# Nanobody designs against a Sphingobium LysR regulator

The target was a LysR family transcriptional regulator from an unclassified Sphingobium.

Target sequence (possibly a single domain): MMQNSHANFSSEPKPRRSQIPANQTREIEALRTFRLLWLETFVAVAFNGSITAAGKALGLNQSNATRQIQALEKWLGQKLLVRTKPVELTPVGEDFVAIAHNLLDSLADARARRKALPTDPDYIPVCQRQFEYDDSEIDPSLPKEIRQRIAARMWSF

Starting nanobody, numbered sequentially: QVQLQESGGGLVQAGGSLRLSCAASGQIDSNYLMGWFRQAPGKEREFVALISWSGGITYYADSVQGRFTISRDNAETTVYLQMNSLKPEDTAVYYCAAIHVKDLLYDLEKAYWGQGTQVTVSS

Structure prediction before any mutation:
């Protein structure tokens, strides 16, 4: 075990539900401190290009949003962002953003299926934010292709 | 190796409704968002709506929020855009897109794009 020796004894007694083996508990225990808000914040930063904009989308001030990102990076043991303007993903960040988004998508879908039809008119998907951007706030010294990509992203969770 | 085919465009009067469809073929997986961008004459292509692989998460531009609804069929690789309360400013070529989540902010040129379907809203 966990007791893999279901359960017990020299003669094969009826098995009981196995317990999780102790040598597997490190990964499960790491999940006990994990917060979904870390993922929501990271994906919002990746989609908005700034920690401040991600925070606004989630109702977090900039310092709180920063703490969520730092907590995620500490938990993962890897940096996910490069603090440029706009913010960029590290190579690990590029891989992890897809994982993070898929986890959020699965949870949202599971909840939506249980409700069959939206019966709560106030229900808003966690990622429902605006994606339109006014490019007057974009640094004009950036290459045109970069400015266009930033301008095309006007949304958050 | 991914092909996207839009349909459902046309001419409609202001206040009317139209439904766009996008059928995808080829290799798309759960790391992709699908949805719609549009381009009016003389303007840059702009985001309209995106939907996640399972359909649990949707994204809308401010200009269409509350009027347009994106959906997908779980049994098919088809994405729909229901456009209600159409306005003349919605007139554009609408492009279906399939975009890897990692590329959304920085690399839209890596997305797969359909050929576009014209939507014209007359006053």
């Amino acid at each position: 075990m966990m007791q893999n020796s279901h359960a017990n004894f020299s003669s094969e007694p009826k098995p009981r539900r196995s317990q999780i083996p102790a040598n597997q508990t490190r990964e499960i225990e790491a999940l006990r401190t994990f917060r979904l808000l870390w993922l929501e914040t990271f994906v919002a930063v990746a989609f908005n290009g700034s920690i401040t904009a991600a925070g606004k989308a989630l109702g977090l001030n900039q310092s709180n949003a920063t703490r969520q990102i730092q907590a995620l990076e500490k938990w993962l043991g890897q940096k996910l962002l490069v603090r440029t303007k706009p913010v960029e993903l590290t190579p690990v960040g590029e891989d992890f953003v897809a994982i993070a988004h898929n986890l959020l998508d699965s949870l949202a879908d599971a909840r939506a299926r249980r409700k069959a039809l939206p019966t709560d008119p106030d229900y808003i998907p966690v990622c429902q934010r605006q994606f339109e951007y006014d490019d007057s706030e974009i640094d004009p010294s950036l290459p045109k292709e970069i400015r266009q990509r930033i301008a095309a992203r006007m949304w958050s969770f | 190796q991914v092909q996207l085919q839009e349909s459902g465009g046309g001419l409609v009067q202001a206040g009317g409704s139209l439904r766009l469809s996008c059928a995808a073929s080829g290799q798309i997986d759960s790391n992709y968002l699908m949805g719609w961008f549009r381009q009016a004459p003389g303007k840059e292509r702009e985001f309209v709506a995106l939907i996640s692989w399972s359909g649990g998460i949707t994204y809308y531009a401010d200009s269409v929020q509350g009027r347009f609804t994106i959906s997908r069929d779980n049994a098919e690789t088809t994405v729909y855009l229901q456009m209600n309360s159409l306005k003349p400013e919605d007139t554009a070529v609408y492009y279906c897109a399939a975009i890897h989540v990692k590329d959304l902010l920085y690399d839209l040129e890596k997305a797969y794009w359909g050929q576009g379907t014209q939507v014209t809203v007359s006053s």

None of these binders was made or assayed, and all structures and binding effects are predictions.

## CDR2 and the helix around target Asp105

The first design combined S30K and G56A. Ser30 had grazed target Asn102, and the Gly56 backbone had hydrogen-bonded to target Asp105. The modelled interface improved, and this design became the incumbent. In a shifted pose, Lys30 packed on Asn102, while Ala56 traded the hydrogen bond for contact with target Ala108 and Asp109. The added packing may have helped, though neither swap was tried alone.

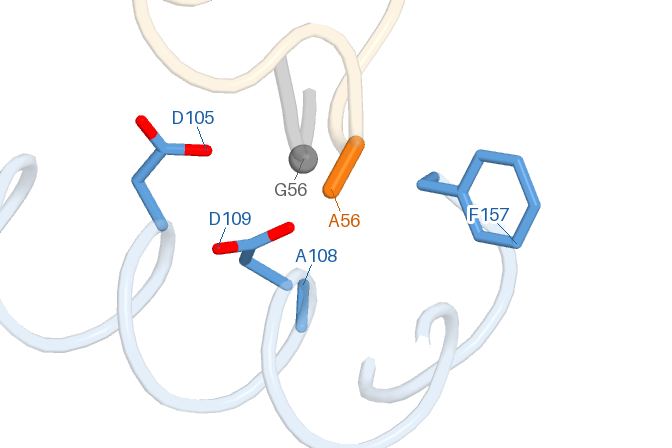
G56A beside target Asp105, Ala108 and Asp109, with the old side chain gray, the new one orange and the target blue. Each close-up shows one of several predicted models, with close polar atoms joined by dashes; a bond that most other predictions lack is treated as absent in the text.

Next came S54P, I57T, T58I and Y106H. Ser54 had hydrogen-bonded to target Asp105, Ile57 lay against the same helix, Thr58 had no steady partner, and Tyr106 held the target's Pro86–Glu88 loop. The design underperformed badly in silico, yielding no reliable pose. Proline lacks both serine's hydroxyl and its backbone NH, making it one plausible culprit.

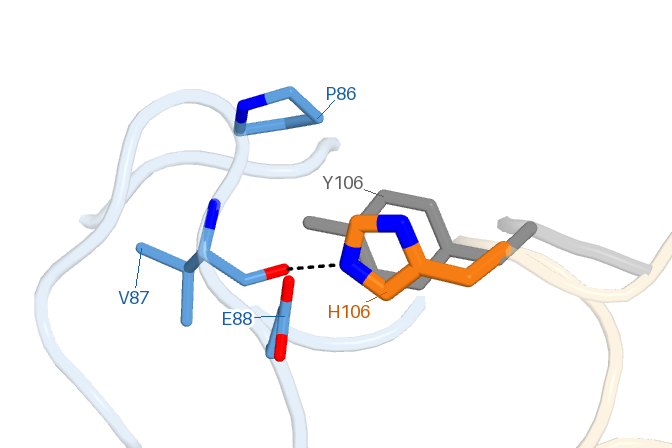
Y106H and target Pro86, Val87 and Glu88.

S52N, Y59R, L104Y and L105R were tried together. Ser52 had hydrogen-bonded to target Asp105, Tyr59 and Leu104 had packed on target Phe47, and Leu105 had rested on target Gly49. The combination was computed to be highly unfavorable. Without a trustworthy placement, the cause could not be traced.

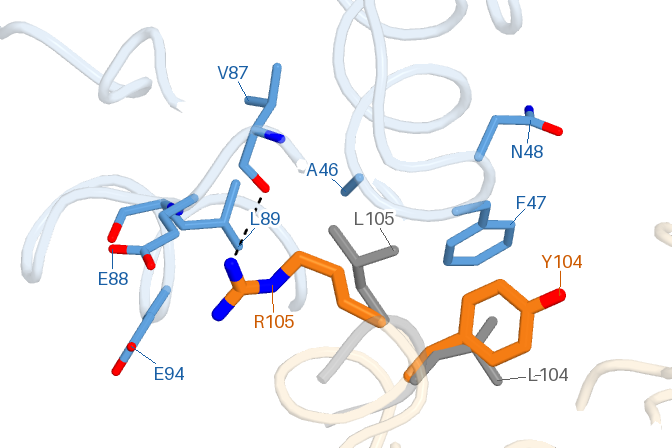
L105R and L104Y near target Ala46, Phe47 and Val87.

## CDR3 and the target's Pro86–Leu89 loop

I57K and Y106R replaced an isoleucine touching target Leu104, Asp105 and Ala108 and a tyrosine bonded to the backbone of target Pro86 and Val87. The modelled interaction was essentially unchanged, and the incumbent stayed. Lys57 found no steady partner, while Arg106 bonded to the backbone of target Ala46 and packed on Leu89, perhaps offsetting the losses.

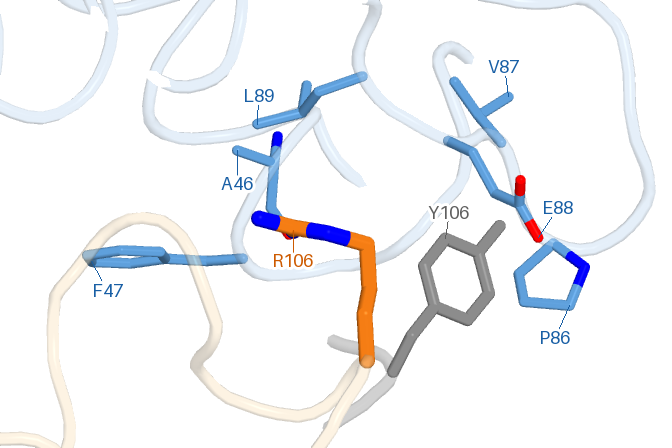
Y106R amid target Ala46, Val87 and Leu89.

K30N, A56G and Y106N altered the contacts with target Asn102, Ala108/Asp109 and the Pro86–Glu88 loop, respectively. The modelled interface deteriorated. Asn30 and Gly56 made backbone hydrogen bonds, but Asn106 only brushed the loop and Ile57 left target Ala108. Lost packing probably outweighed the polar gains.

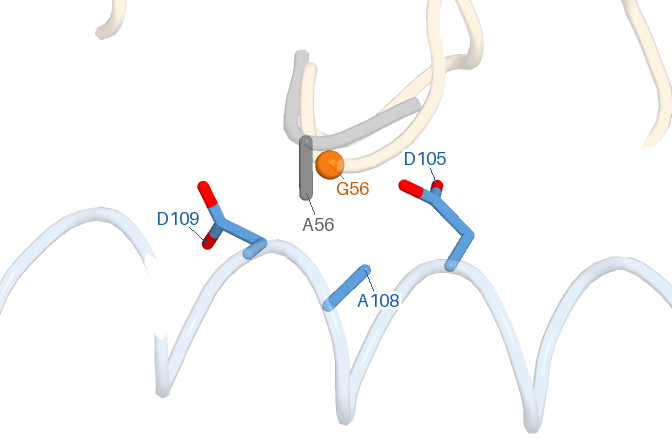
A56G by target Asp105, Ala108 and Asp109, with the old binder overlaid on the new pose.

H100L and L105R changed a histidine that skimmed target Ala98 and the leucine on target Gly49. The design performed about like the incumbent in silico and was not kept. Leu100 had no steady contact, and Arg105 still lay on Gly49, suggesting that this pose left room for a long, flexible side chain.

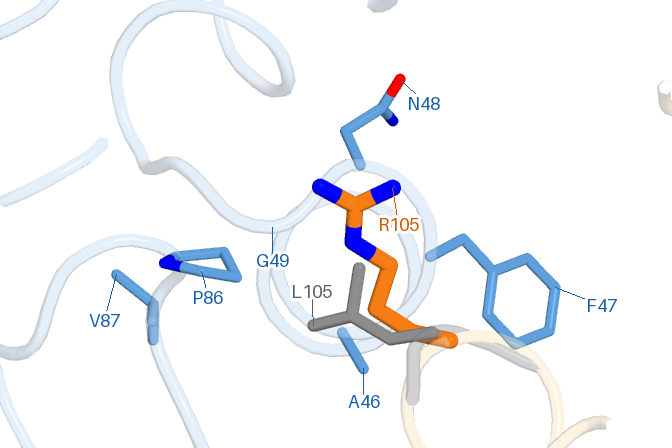
L105R near target Phe47, Asn48 and Gly49.

The next design carried I28L, L50W, Y106N and D107N. Of the old residues, only Tyr106 had a steady contact, on the target's Pro86–Glu88 loop. The modelled interaction got stronger, making this the incumbent. Trp50 reached target Phe47, Asn106 bonded to the backbone of target Leu89, and Asn107 grazed target Glu94; Leu28 made no steady contact. As the pose shifted, Leu105 settled against target Val87 and Glu88. Added aromatic packing and one less negative charge near Glu94 may both have helped. Y106N had also appeared in a weaker-modelled design, so it could not be credited by itself.

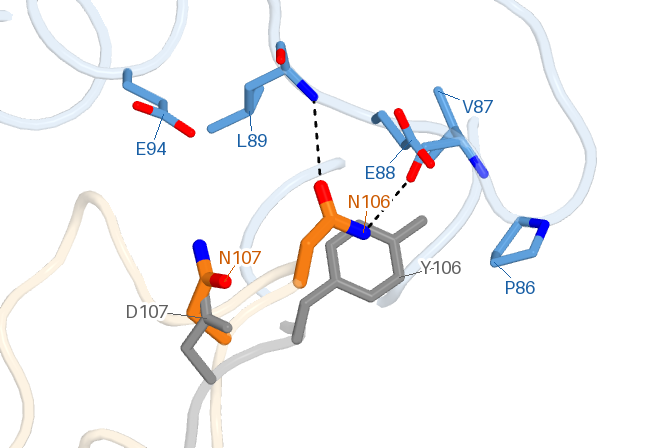
Y106N and D107N alongside target Glu88, Leu89 and Glu94.

## Around target Phe47, His101 and Asp105

W53N, S54D and L105F followed. Trp53 had lightly touched target Asp105, Ser54 had hydrogen-bonded to it, and Leu105 had nestled among target Ala46 and Val87–Leu89. This set was computed to be strongly unfavorable, and no dependable pose emerged. An aspartate facing target Asp105 and Asp109 would be expected to repel them.

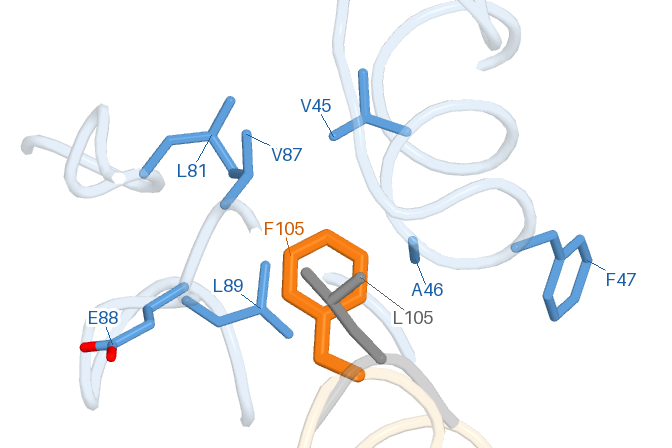
L105F among target Ala46, Val87 and Leu89.

S52D, A56P and L104N replaced residues touching target Asp105, Ala108/Asp109 and Phe47, respectively. Again the design fell far behind in silico, without a credible pose. Charge repulsion, a constrained CDR2 backbone or lost hydrophobic contact could each have contributed.

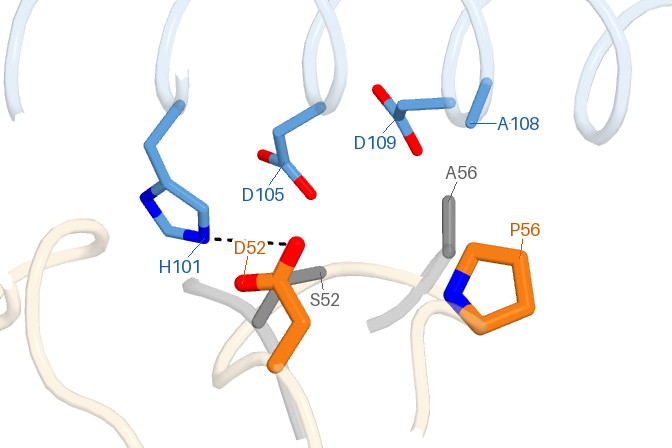
A56P and S52D near target His101, Asp105 and Asp109.

S54G, Y59N and V101I came next. Ser54 had hydrogen-bonded to target Asp105, Tyr59 had touched target Phe47 and bonded to His101, and Val101 had packed on target Val97, Ala98 and His101. The modelled interaction got weaker. Ile101 additionally reached Phe47, but Gly54 kept only its backbone bond and Asn59 lost the bond to His101. The missing hydroxyls were the likeliest cost.

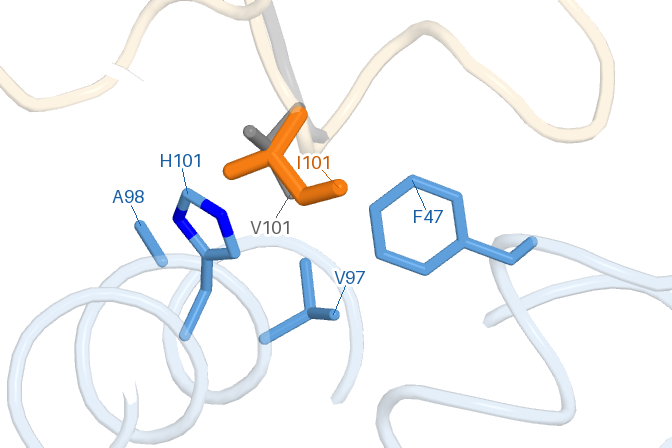
V101I against target Phe47, Val97, Ala98 and His101.

W50Y and S52R exchanged the tryptophan on target Phe47 and the serine bonded to target Asp105. The modelled interface deteriorated sharply. Tyr50 still met Phe47, but Arg52 lay on Phe47 and His101 instead of pairing with Asp105, and Ile57 lost target Leu104 and Asp105. Arginine was probably too large for the site despite its complementary charge.

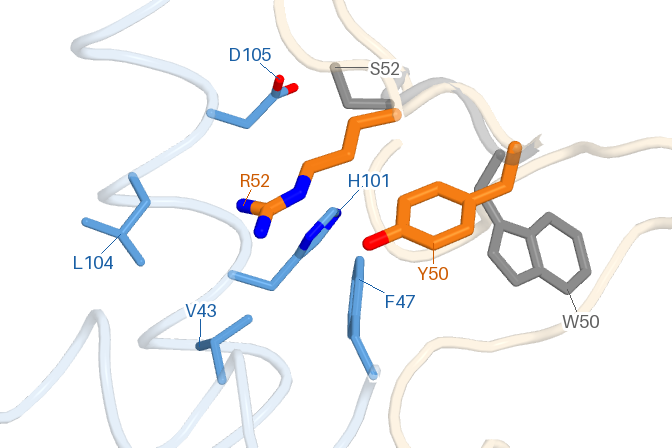
S52R and W50Y near target Phe47, His101 and Asp105.

## CDR1 and CDR2 along the target helices

N31D, L33I and I57L were combined. Asn31 had hydrogen-bonded to target Asn102, Leu33 had packed on target Phe47, and Ile57 on target Leu104, Asp105 and Ala108. The design outperformed the incumbent in silico and replaced it. The pose shifted, with Ile33 and Leu57 keeping the same partners and Asp31 only skimming target Ala98 and Asn102. These contacts did not explain the gain.

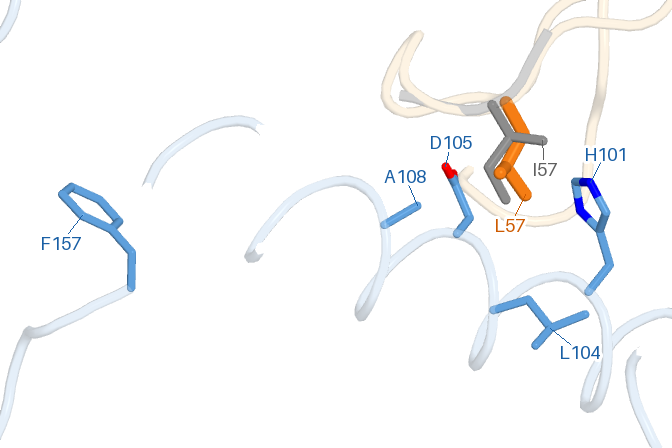
I57L facing target Leu104, Asp105 and Ala108.

S52R, Y59F, L104I and L105F altered the hydrogen bond to target Asp105, two residues on target Phe47, and the leucine reaching target Val87–Leu89. The modelled interaction became much weaker. Arg52 again missed Asp105, Phe59 lost steady contact, and Phe105 retained only target Gly49, although Ile104 stayed on Phe47. Both CDR2 and CDR3 appeared to have loosened their hold.

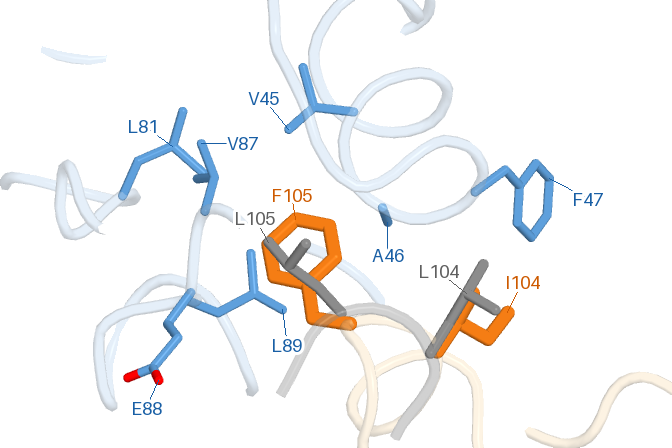
L105F and L104I near target Phe47, Val87 and Leu89.

D31R, S52T, A56K and L57M changed a residue skimming target Asn102 and three CDR2 residues lining the target's Leu104–Asp109 stretch. They were computed to be very unfavorable. Arg31 had no steady partner and Val101 lost target Ala98, yet Thr52 kept the Asp105 bond, Met57 kept its contacts and Lys56 extended to target Ala112. So large a drop had no clear explanation, though crowding was possible.

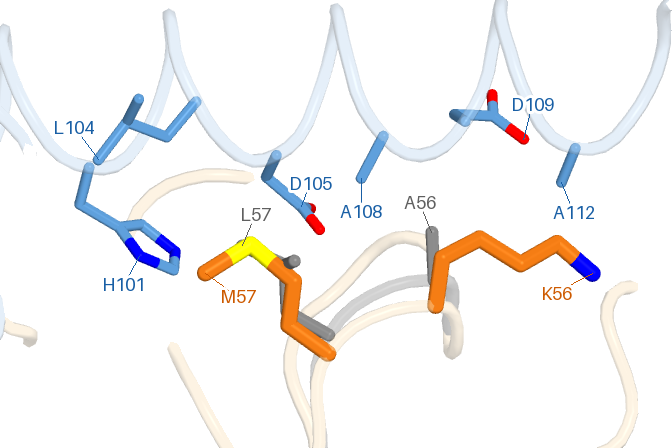
L57M and A56K along target Leu104, Asp105, Ala108 and Ala112.

## The target's Ala46–Leu89 pocket and Asp105

Y59F and L105Y replaced the tyrosine bonded to target His101 and the leucine seated between target Ala46, Gly49 and Val87–Leu89. In silico, the pair underperformed by a wide margin. Tyr105 gained backbone bonds to target Gly49 and Val87, while Phe59 kept target Phe47 but could not bond to His101. That lost bond, or an oversized ring in the pocket, may have outweighed the gains.

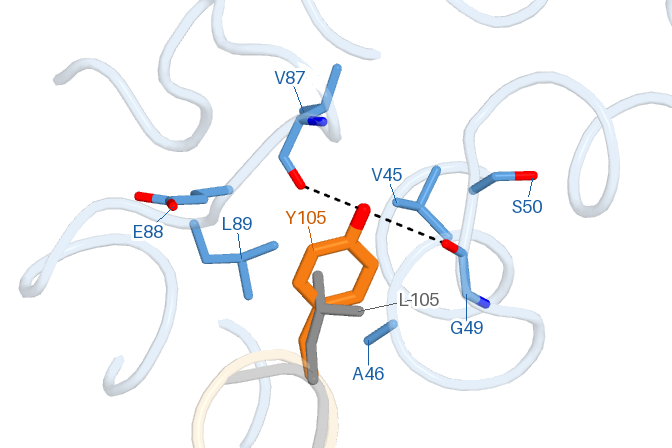
L105Y between target Ala46, Gly49, Val87 and Leu89.

S52D, S54Y and V101I changed both serines bonded to target Asp105 and the valine on target Val97, Ala98 and His101. The modelled interface deteriorated severely. Ile101 again reached target Phe47, but Asp52 bonded to His101 while lying near the like-charged Asp105, and Tyr54 merely packed on Asp105. Ala56 also lost its contacts. Leaving that carboxylate without its serine partners was probably costly.

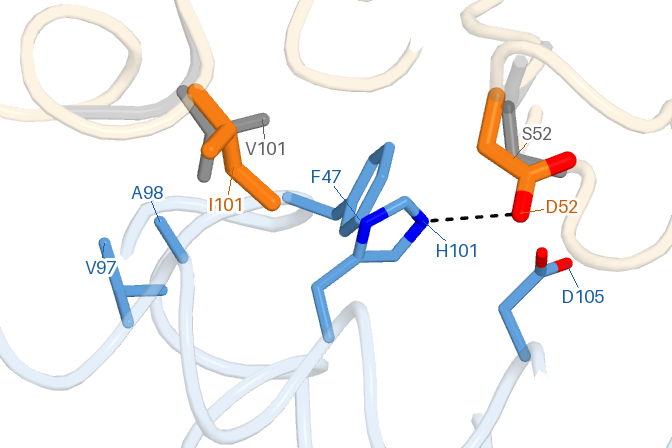
V101I and S52D near target Phe47, His101 and Asp105, with the old binder superposed on the new pose.

S54V and L105I replaced a serine bonded to target Asp105 and the pocket leucine. The modelled interaction weakened greatly. Val54 kept the backbone bond but had no hydroxyl to offer, and Ile105 gained target Val45 while losing Gly49. New backbone bonds from Trp53 and Ala56 to Asp105 did not rescue the design, suggesting that the hydroxyl, leucine's shape, or both mattered.

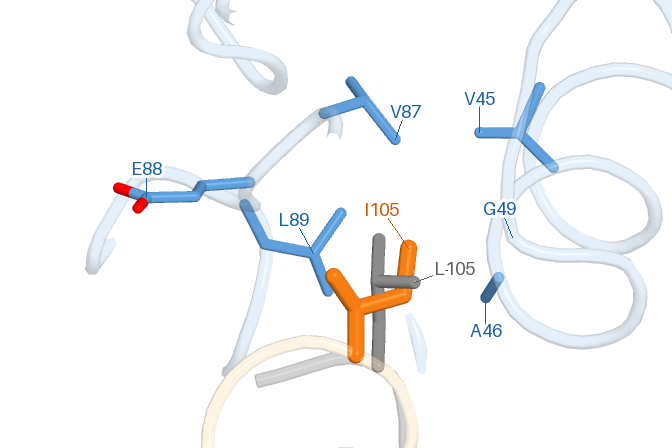
L105I among target Val45, Ala46, Gly49 and Leu89.

## What the predictions favor

The best design carried I28L, S30K, N31D, L33I, L50W, G56A, I57L, Y106N and D107N. It far outperformed the start in silico, with a confidently predicted interface.

Its sequence: QVQLQESGGGLVQAGGSLRLSCAASGQLDKDYIMGWFRQAPGKEREFVAWISWSGALTYYADSVQGRFTISRDNAETTVYLQMNSLKPEDTAVYYCAAIHVKDLLNNLEKAYWGQGTQVTVSS

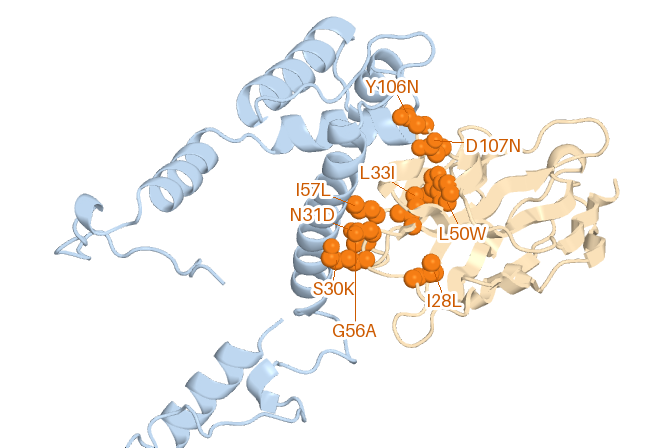
The final complex, with the target pale blue, the binder pale orange and side chains that differ from the start as orange spheres.

The predictions favor small hydroxyl side chains, Ser52 and Ser54, against target Asp105. Every design replacing either fared worse, though always alongside other swaps. Nearby, Ala56 and Leu57 suit the helix surface around target Ala108.

Target Phe47 favors hydrophobic cover from binder Ile33, Trp50, Tyr59 and Leu104, with the Tyr59 hydroxyl also bonding to target His101. In CDR3, Val101 covers target Val97 and Ala98, Leu105 fills the pocket by target Ala46 and Leu89, and Lys102 and the neutral amides Asn106 and Asn107 meet target Glu94.

The models argue against acidic or bulky residues at binder positions 52 and 54, proline in CDR2, losing the Tyr59 hydroxyl, and aromatic rings at binder position 105. Extra contacts alone did not ensure stronger predicted binding.